The starting design was a 117-residue nanobody modelled against bacterial 3-hydroxydecanoyl-[acyl-carrier-protein] dehydratase, where it sat on a patch made mostly of loops and helices.

Target sequence: MTQKNAYAYEELLQCARGELFGPGNAQLPLPPMLMFDRITRISSEGGAHGKGLVIAELDIRPELWFFDCHFQGDPVMPGCLGLDALWQLLGFFLGWMGGPGRGRALGVGDVKFSGQITPDCRRIRYRVDMKRLIMRRLYMGIADGAVEVDGREIYTAAGLRVGLFTSTENF

Starting design: QLQLVESGGGLVQAGGSLRLSCTASGSTYWMGWFRQGPGKEREFVASIFSSSGTKFYVDSVKGRFTISRDNAKNTLYLQMNSLKSEDTAVYYCAAVLGPYSIEPYHWGKGTRVTVSS

Structure prediction before any mutation:
Amino acid sequence: MTQKNAYAYEELLQCARGELFGPGNAQLPLPPMLMFDRITRISSEGGAHGKGLVIAELDIRPELWFFDCHFQGDPVMPGCLGLDALWQLLGFFLGWMGGPGRGRALGVGDVKFSGQITPDCRRIRYRVDMKRLIMRRLYMGIADGAVEVDGREIYTAAGLRVGLFTSTENF
Amino acid sequence: QLQLVESGGGLVQAGGSLRLSCTASGSTYWMGWFRQGPGKEREFVASIFSSSGTKFYVDSVKGRFTISRDNAKNTLYLQMNSLKSEDTAVYYCAAVLGPYSIEPYHWGKGTRVTVSS
């Protein structure tokens, strides 16, 4: 009954604190590791494979922490943070679908980086299209992801994989 | 409450130089310059991280503008050389106090720069 089709920043912070999906379940990272400002659309239907999708945005500002250190004199957003944002969103989706347990990134198939994000960009848009969901005994999602900056696609990630685990002691 | 006070604007001929200053009333994490030309939206120009000194410039000002900061005085500078008529704008100093992505900007009241051709 609390399943919404969009989430504002305050609700993402609730998720990060374990307050959205409950204790022991999926969490987003806290800032500064949280890689988006809002989820603008999340649905169990639609998407490129008909299995659901999630869309999120990050407003780029020149004061974002990674521009300070990556790299001095050459600020660009690390590609790995965009990839992590896609894993964050897939984990969120599994918890949003009611899956129990804490999220762990399990892998990705093919990743292509074809552009860069600099402090004078305006907005990143993340899209994750669910491809396969296992939601019984094992809780796992396989999805394809894309990252756009200012309307230009710059990353693709095929075969993103995240699982939810009620015990993580053996990871 | 953080206060930002700009100075140094004025009228200058194309090809000339101006130096803008912005004094902050307290410590900052990041400071930057924005500008708003007639009938245009406010746009980012250049910035500096207060602790590391890491700088950034938009392409249209690279090589002509230099941003710097005097940490002891909490003062941000923008040295503007080889000015063009396109640089005519009200220049605003901005600051944030921490590294969060939704940190609201603190703004100065602006200083006007007019570049005559």

Every structure here, and every gain or loss in binding, is a computational estimate rather than a measurement. Residues are numbered sequentially along each chain, not by an antibody scheme.

The binder's Trp30, Phe44, Phe49, Val96 and Tyr105 gathered around the target's Pro62 and Glu63, while its Ser52 and Thr54 hydrogen-bonded to target Asp68. Binder Phe56 lay against target Pro75, Pro119 and Asp120, and binder Ile102 against target Tyr9. Each variant was made from the best design so far, called the parent.

The first variant had valine in place of Tyr29, which grazed the target's Glu63, Trp65 and Asp68. It was predicted to perform far worse than the parent. No reliable binding pose emerged, and such light contacts hardly explain the loss, though the ring may have supported its own loop.

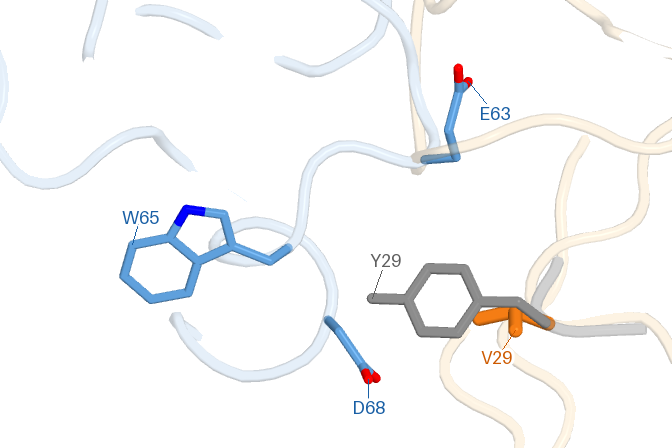
Valine (orange) in place of Tyr29 (gray), overlaid on the parent's pose, with target Glu63, Trp65 and Asp68 in blue. Only one of the repeated predictions is pictured each time, with dashes for its possible hydrogen bonds; the description keeps to bonds found in a majority of the models.

Next came tyrosine in place of Phe49, whose ring rested on the target's Glu63, Phe67 and Asp68. With this mutation, affinity was expected to fall sharply. The binder could not be placed with confidence, suggesting that the site had little room for an added hydroxyl.

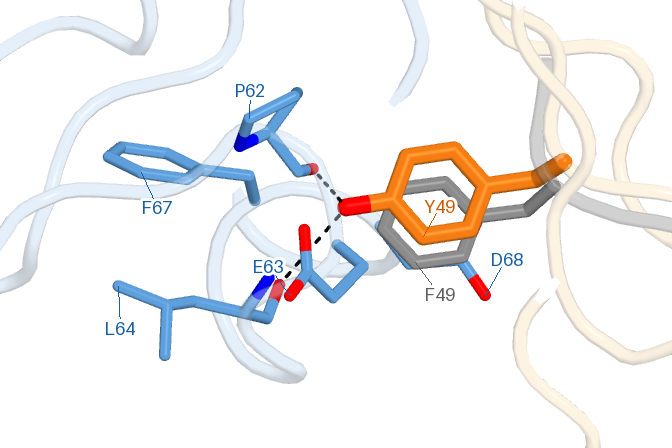
Tyrosine in place of Phe49, with target Pro62, Glu63, Leu64, Phe67 and Asp68.

Arginine was tried in place of Ile102, which leaned on the target's Tyr9. The nanobody was now predicted to bind more readily, and this variant became the parent. Arginine kept the Tyr9 contact despite approaching the target's similarly charged Arg38. Attraction to target Asp37 may have helped, since later models showed a salt bridge there.

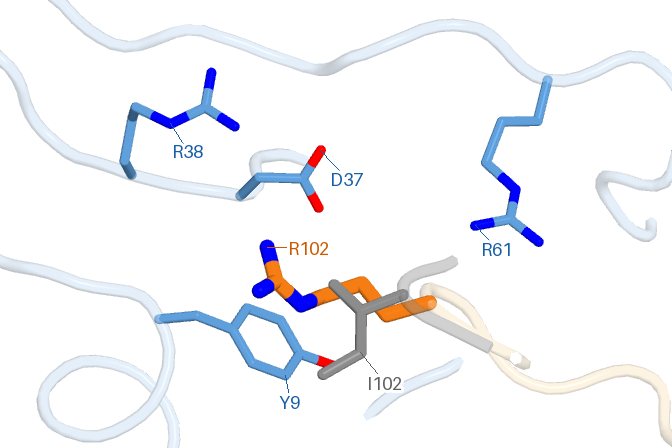
Arginine in place of Ile102, with target Tyr9, Asp37, Arg38 and Arg61.

Leucine went in place of Tyr100, which had no stable target contact in this parent. Introducing it raised the predicted affinity, and it was carried forward alongside Arg102. Leucine made no lasting contact at this stage either, so the contacts leave the gain unexplained.

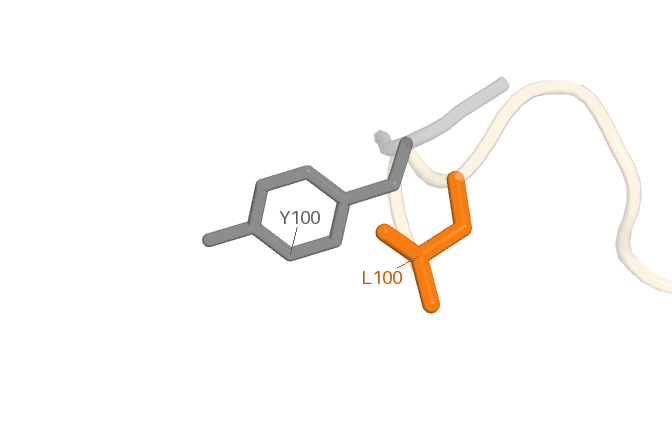
Leucine in place of Tyr100, with no target residue near enough to draw.

Another variant had isoleucine in place of Ser101, which brushed the target's Arg61 and Glu63. For predicted binding, this was highly detrimental. Isoleucine reached target Leu64, but the binder's Arg102 lost its salt bridge to target Asp37, perhaps because the bulkier neighbour moved the loop.

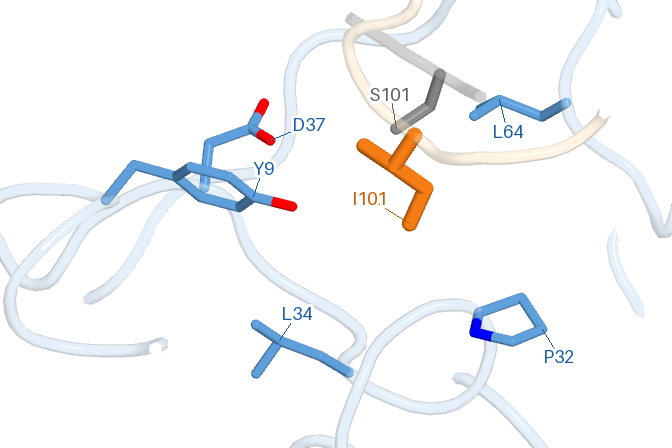
Isoleucine in place of Ser101, with target Tyr9, Pro32, Leu34, Asp37 and Leu64.

Phenylalanine was put in place of Ser47, which only just reached the target's Pro62. This variant was computed to be a much worse binder than the parent. It found no convincing pose, plausibly because a large ring could not fit where serine had been.

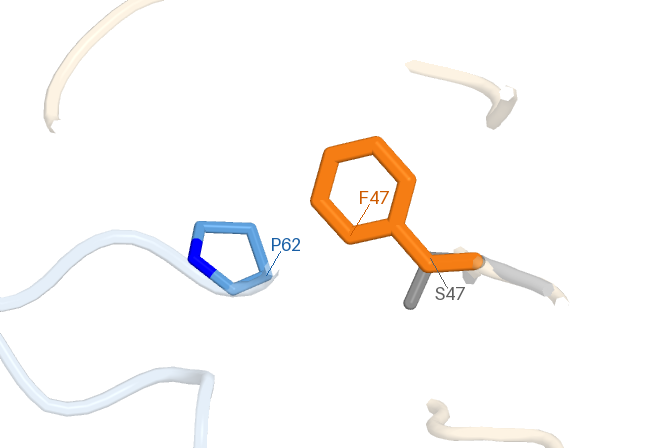
Phenylalanine in place of Ser47, overlaid on the parent's pose, with target Pro62.

Methionine went in place of Phe56, which lay against the target's Pro75, Thr118, Pro119 and Asp120. The variant performed worse than the parent in the predictions. Methionine touched target Pro62, Pro75 and Pro119 but gave up Thr118 and Asp120, and nearby hydrogen bonds rearranged. A flexible chain probably covered this surface less well than a flat ring.

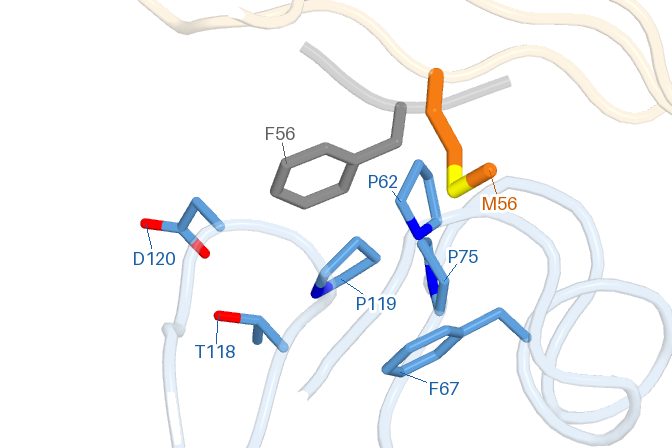
Methionine in place of Phe56, with target Pro62, Pro75, Thr118, Pro119 and Asp120.

Lysine in place of Phe56 changed the residue on that same proline-rich patch. Here, affinity was expected to drop steeply. Lysine still touched target Pro119 and Asp120, and hydrogen-bonded to the Pro119 backbone, but left Pro75. Binder Thr54 also lost its hold on target Asp68. New polar contacts apparently could not replace the ring's packing.

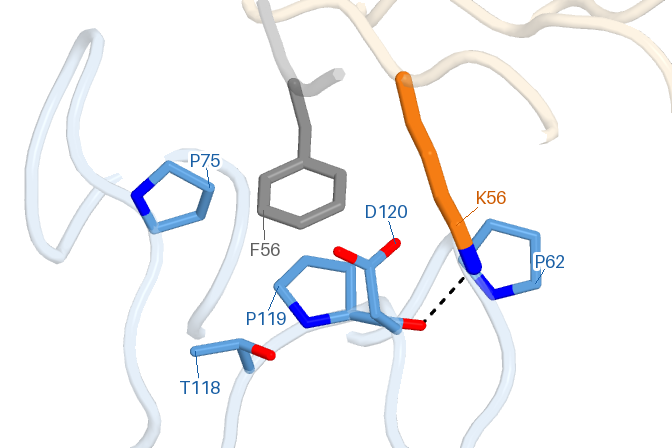
Lysine in place of Phe56, with target Pro62, Pro75, Thr118, Pro119 and Asp120.

Histidine in place of Phe56 offered the patch a different ring. The nanobody was now predicted to bind less readily. Histidine stayed against target Pro75 and Pro119 and hydrogen-bonded to Asp120, but lost Thr118, while binder Asp59 came near the like-charged target Asp120. The patch seemed to prefer a larger, less polar ring.

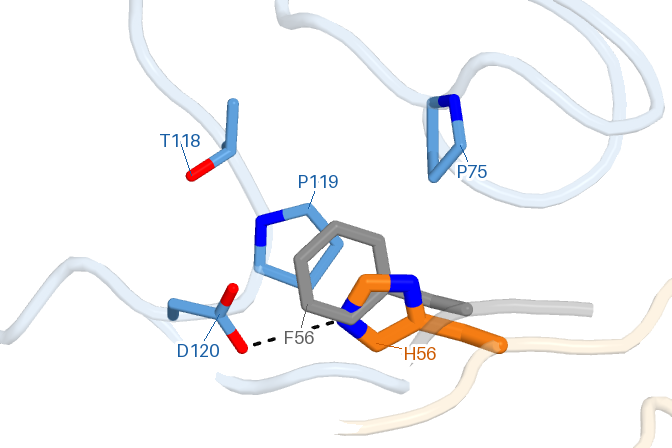
Histidine in place of Phe56, with target Pro75, Thr118, Pro119 and Asp120.

Threonine was tried in place of Arg102, which touched the target's Tyr9 and paired with its Asp37, close to Arg38. Introducing it greatly reduced the predicted affinity. No dependable pose remained, and a short, neutral side chain presumably could not stand in for the salt bridge.

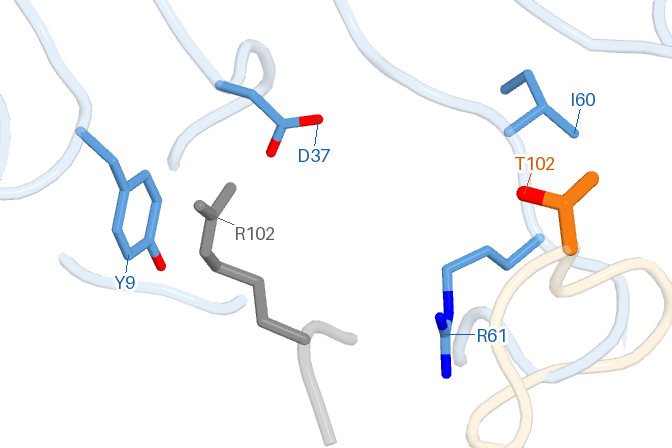
Threonine in place of Arg102, overlaid on the parent's pose, with target Tyr9, Asp37, Ile60 and Arg61.

Asparagine went in place of Tyr105, which pressed against the target's Arg61 and Glu63 and hydrogen-bonded to the latter. As far as modelled binding went, the mutation was very harmful. Asparagine held no steady contact, probably being too short, and new hydrogen bonds from binder Ser52 and Thr54 did not appear to compensate.

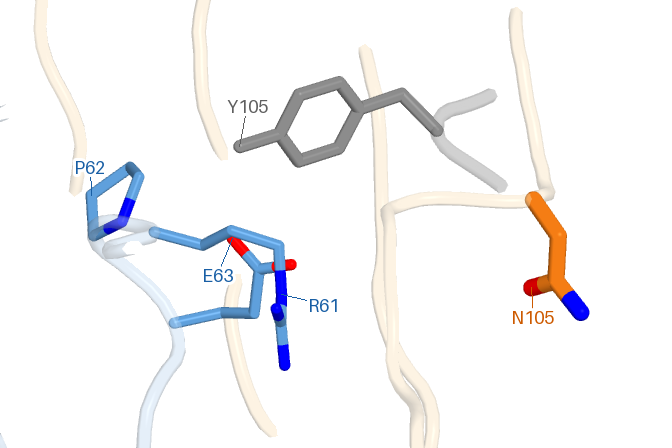
Asparagine in place of Tyr105, with target Arg61, Pro62 and Glu63.

Tyrosine was then put in place of Ser101, the residue skimming the target's Arg61 and Glu63. This variant was predicted to be a worse binder than the parent. Yet tyrosine reached target Tyr9, Asp37, Leu58 and Leu64, with a hydrogen bond to Asp37. Those contacts do not explain the decline, though bulk may have strained the loop, as suspected for isoleucine.

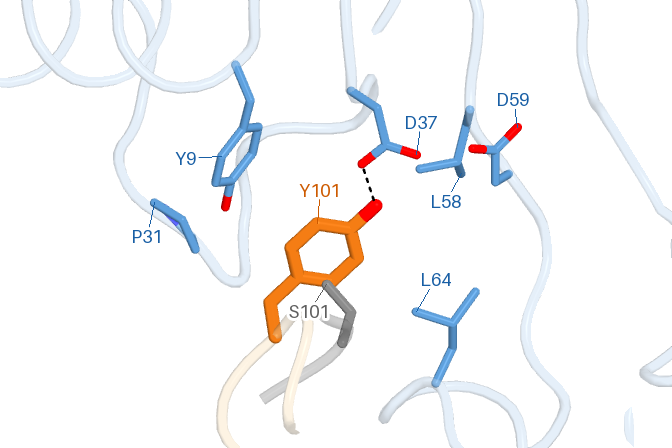
Tyrosine in place of Ser101, with target Tyr9, Asp37, Leu58 and Leu64.

Isoleucine was tried in place of Gly53, which had no consistent contact with the target. The variant's computed performance fell below the parent's. Isoleucine only grazed target Gln72, while at target Asp68 the binder's Tyr29 gained a hydrogen bond and its Thr54 lost packing. Glycine may have allowed a turn that isoleucine disfavored.

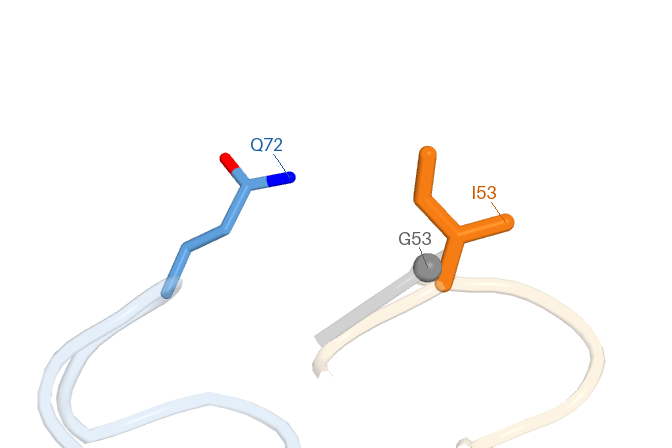
Isoleucine in place of Gly53, with target Gln72.

Lysine in place of Arg102 kept a positive charge at the position that met the target's Tyr9 and Asp37. With this mutation, expected affinity fell a long way. The model gave no trustworthy pose, suggesting that arginine's reach or its flat, hydrogen-bonding tip mattered beyond charge alone.

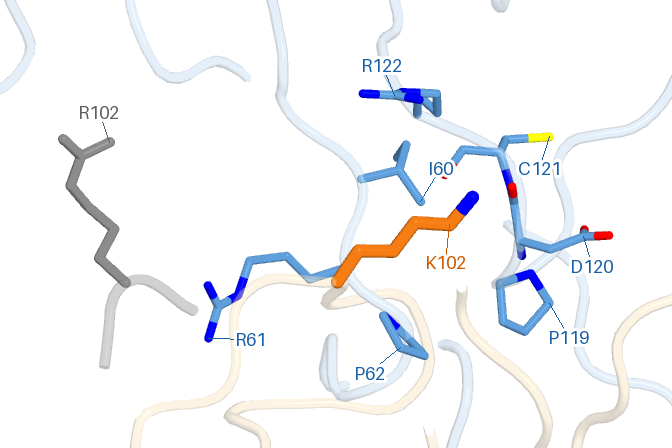
Lysine in place of Arg102, overlaid on the parent's pose, with target Ile60, Arg61, Pro62, Pro119 and Asp120.

Asparagine in place of Arg102 put a neutral amide at the same position by target Tyr9 and Asp37. The nanobody was predicted to bind far less readily. Asparagine still touched Tyr9, to which binder Ser101 gained a hydrogen bond, but the salt bridge was gone, a likely cause of the loss.

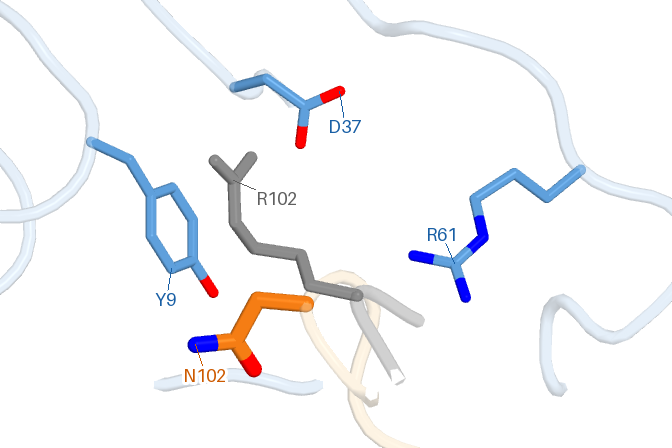
Asparagine in place of Arg102, with target Tyr9, Asp37 and Arg61.

Tryptophan went in place of Phe49, the ring seated on the target's Glu63, Phe67 and Asp68. Introducing it cut the predicted affinity severely. Tryptophan kept those partners and added target Pro62, but the binder shifted its pose. As with tyrosine, the site seemed too tight for anything larger than phenylalanine.

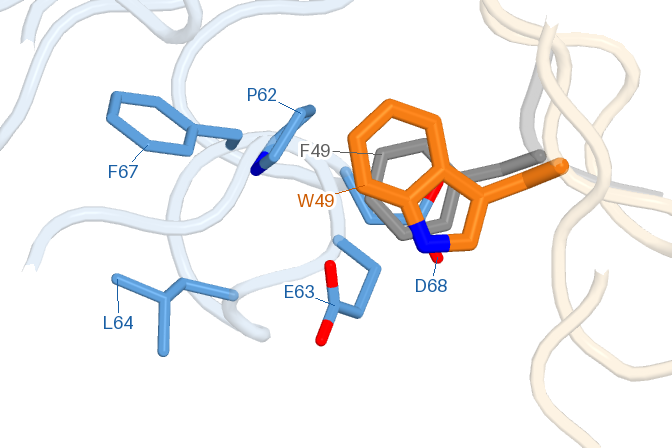
Tryptophan in place of Phe49, with target Pro62, Glu63, Leu64, Phe67 and Asp68.

Serine was tried in place of Thr54, which touched the target's Asp68 and Gln72 and hydrogen-bonded to the Asp68 backbone. For predicted binding, this was beneficial, and it was kept. Serine let go of Gln72 but retained the Asp68 contacts and added a hydrogen bond to that side chain. Shedding a methyl group may have let the hydroxyl aim better.

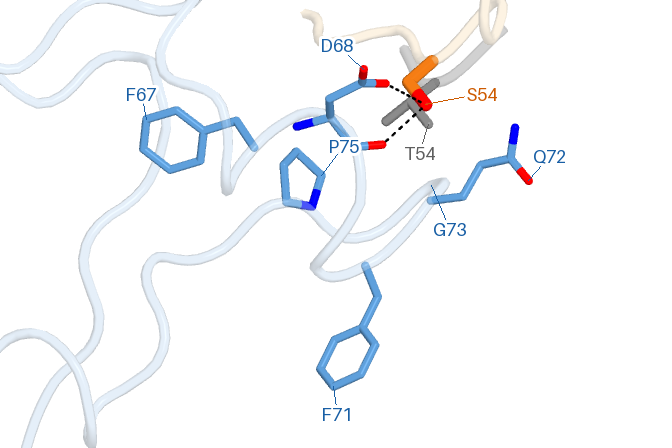
Serine in place of Thr54, with target Phe67, Asp68, Phe71, Gln72, Gly73 and Pro75.

The best design overall combined arginine in place of Ile102, leucine in place of Tyr100 and serine in place of Thr54. It was predicted to bind far better than the start, with a confidently modelled interface in which its Leu100 now rested on the target's Pro31 and Pro32.

Final design: QLQLVESGGGLVQAGGSLRLSCTASGSTYWMGWFRQGPGKEREFVASIFSSSGSKFYVDSVKGRFTISRDNAKNTLYLQMNSLKSEDTAVYYCAAVLGPLSREPYHWGKGTRVTVSS

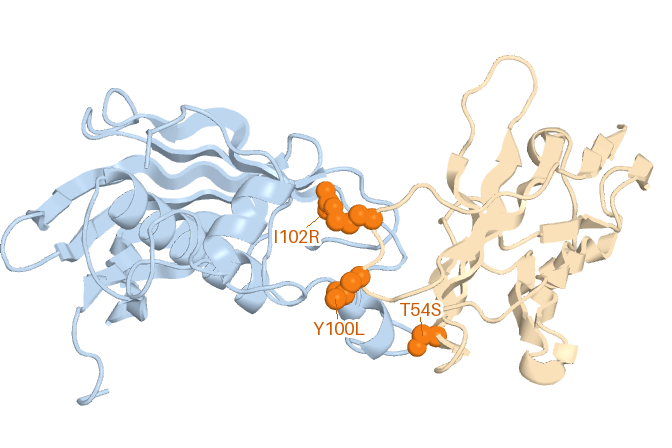
The whole final complex, with the target pale blue, the binder pale orange and the side chains that differ from the start as orange spheres.

For this target, the predictions favor a binder that surrounds Pro62 and Glu63 with aromatic and nonpolar side chains, notably phenylalanine at binder position 49 and a hydrogen-bonding tyrosine at 105. The binder's Trp30, Phe44 and Val96 share that surface but were never varied. Around this core, the favored residues are phenylalanine at 56 against target Pro75 and Pro119, serine at 54 joining Ser52 at target Asp68, arginine at 102 for target Tyr9 and Asp37, and leucine at 100.

The predictions argue against adding bulk at binder positions 47, 49, 53 and 101, trading the rings at 29, 56 and 105 for smaller or more flexible side chains, and treating lysine as a substitute for Arg102. They also suggest that extra contacts are worth little when they disturb those already in place.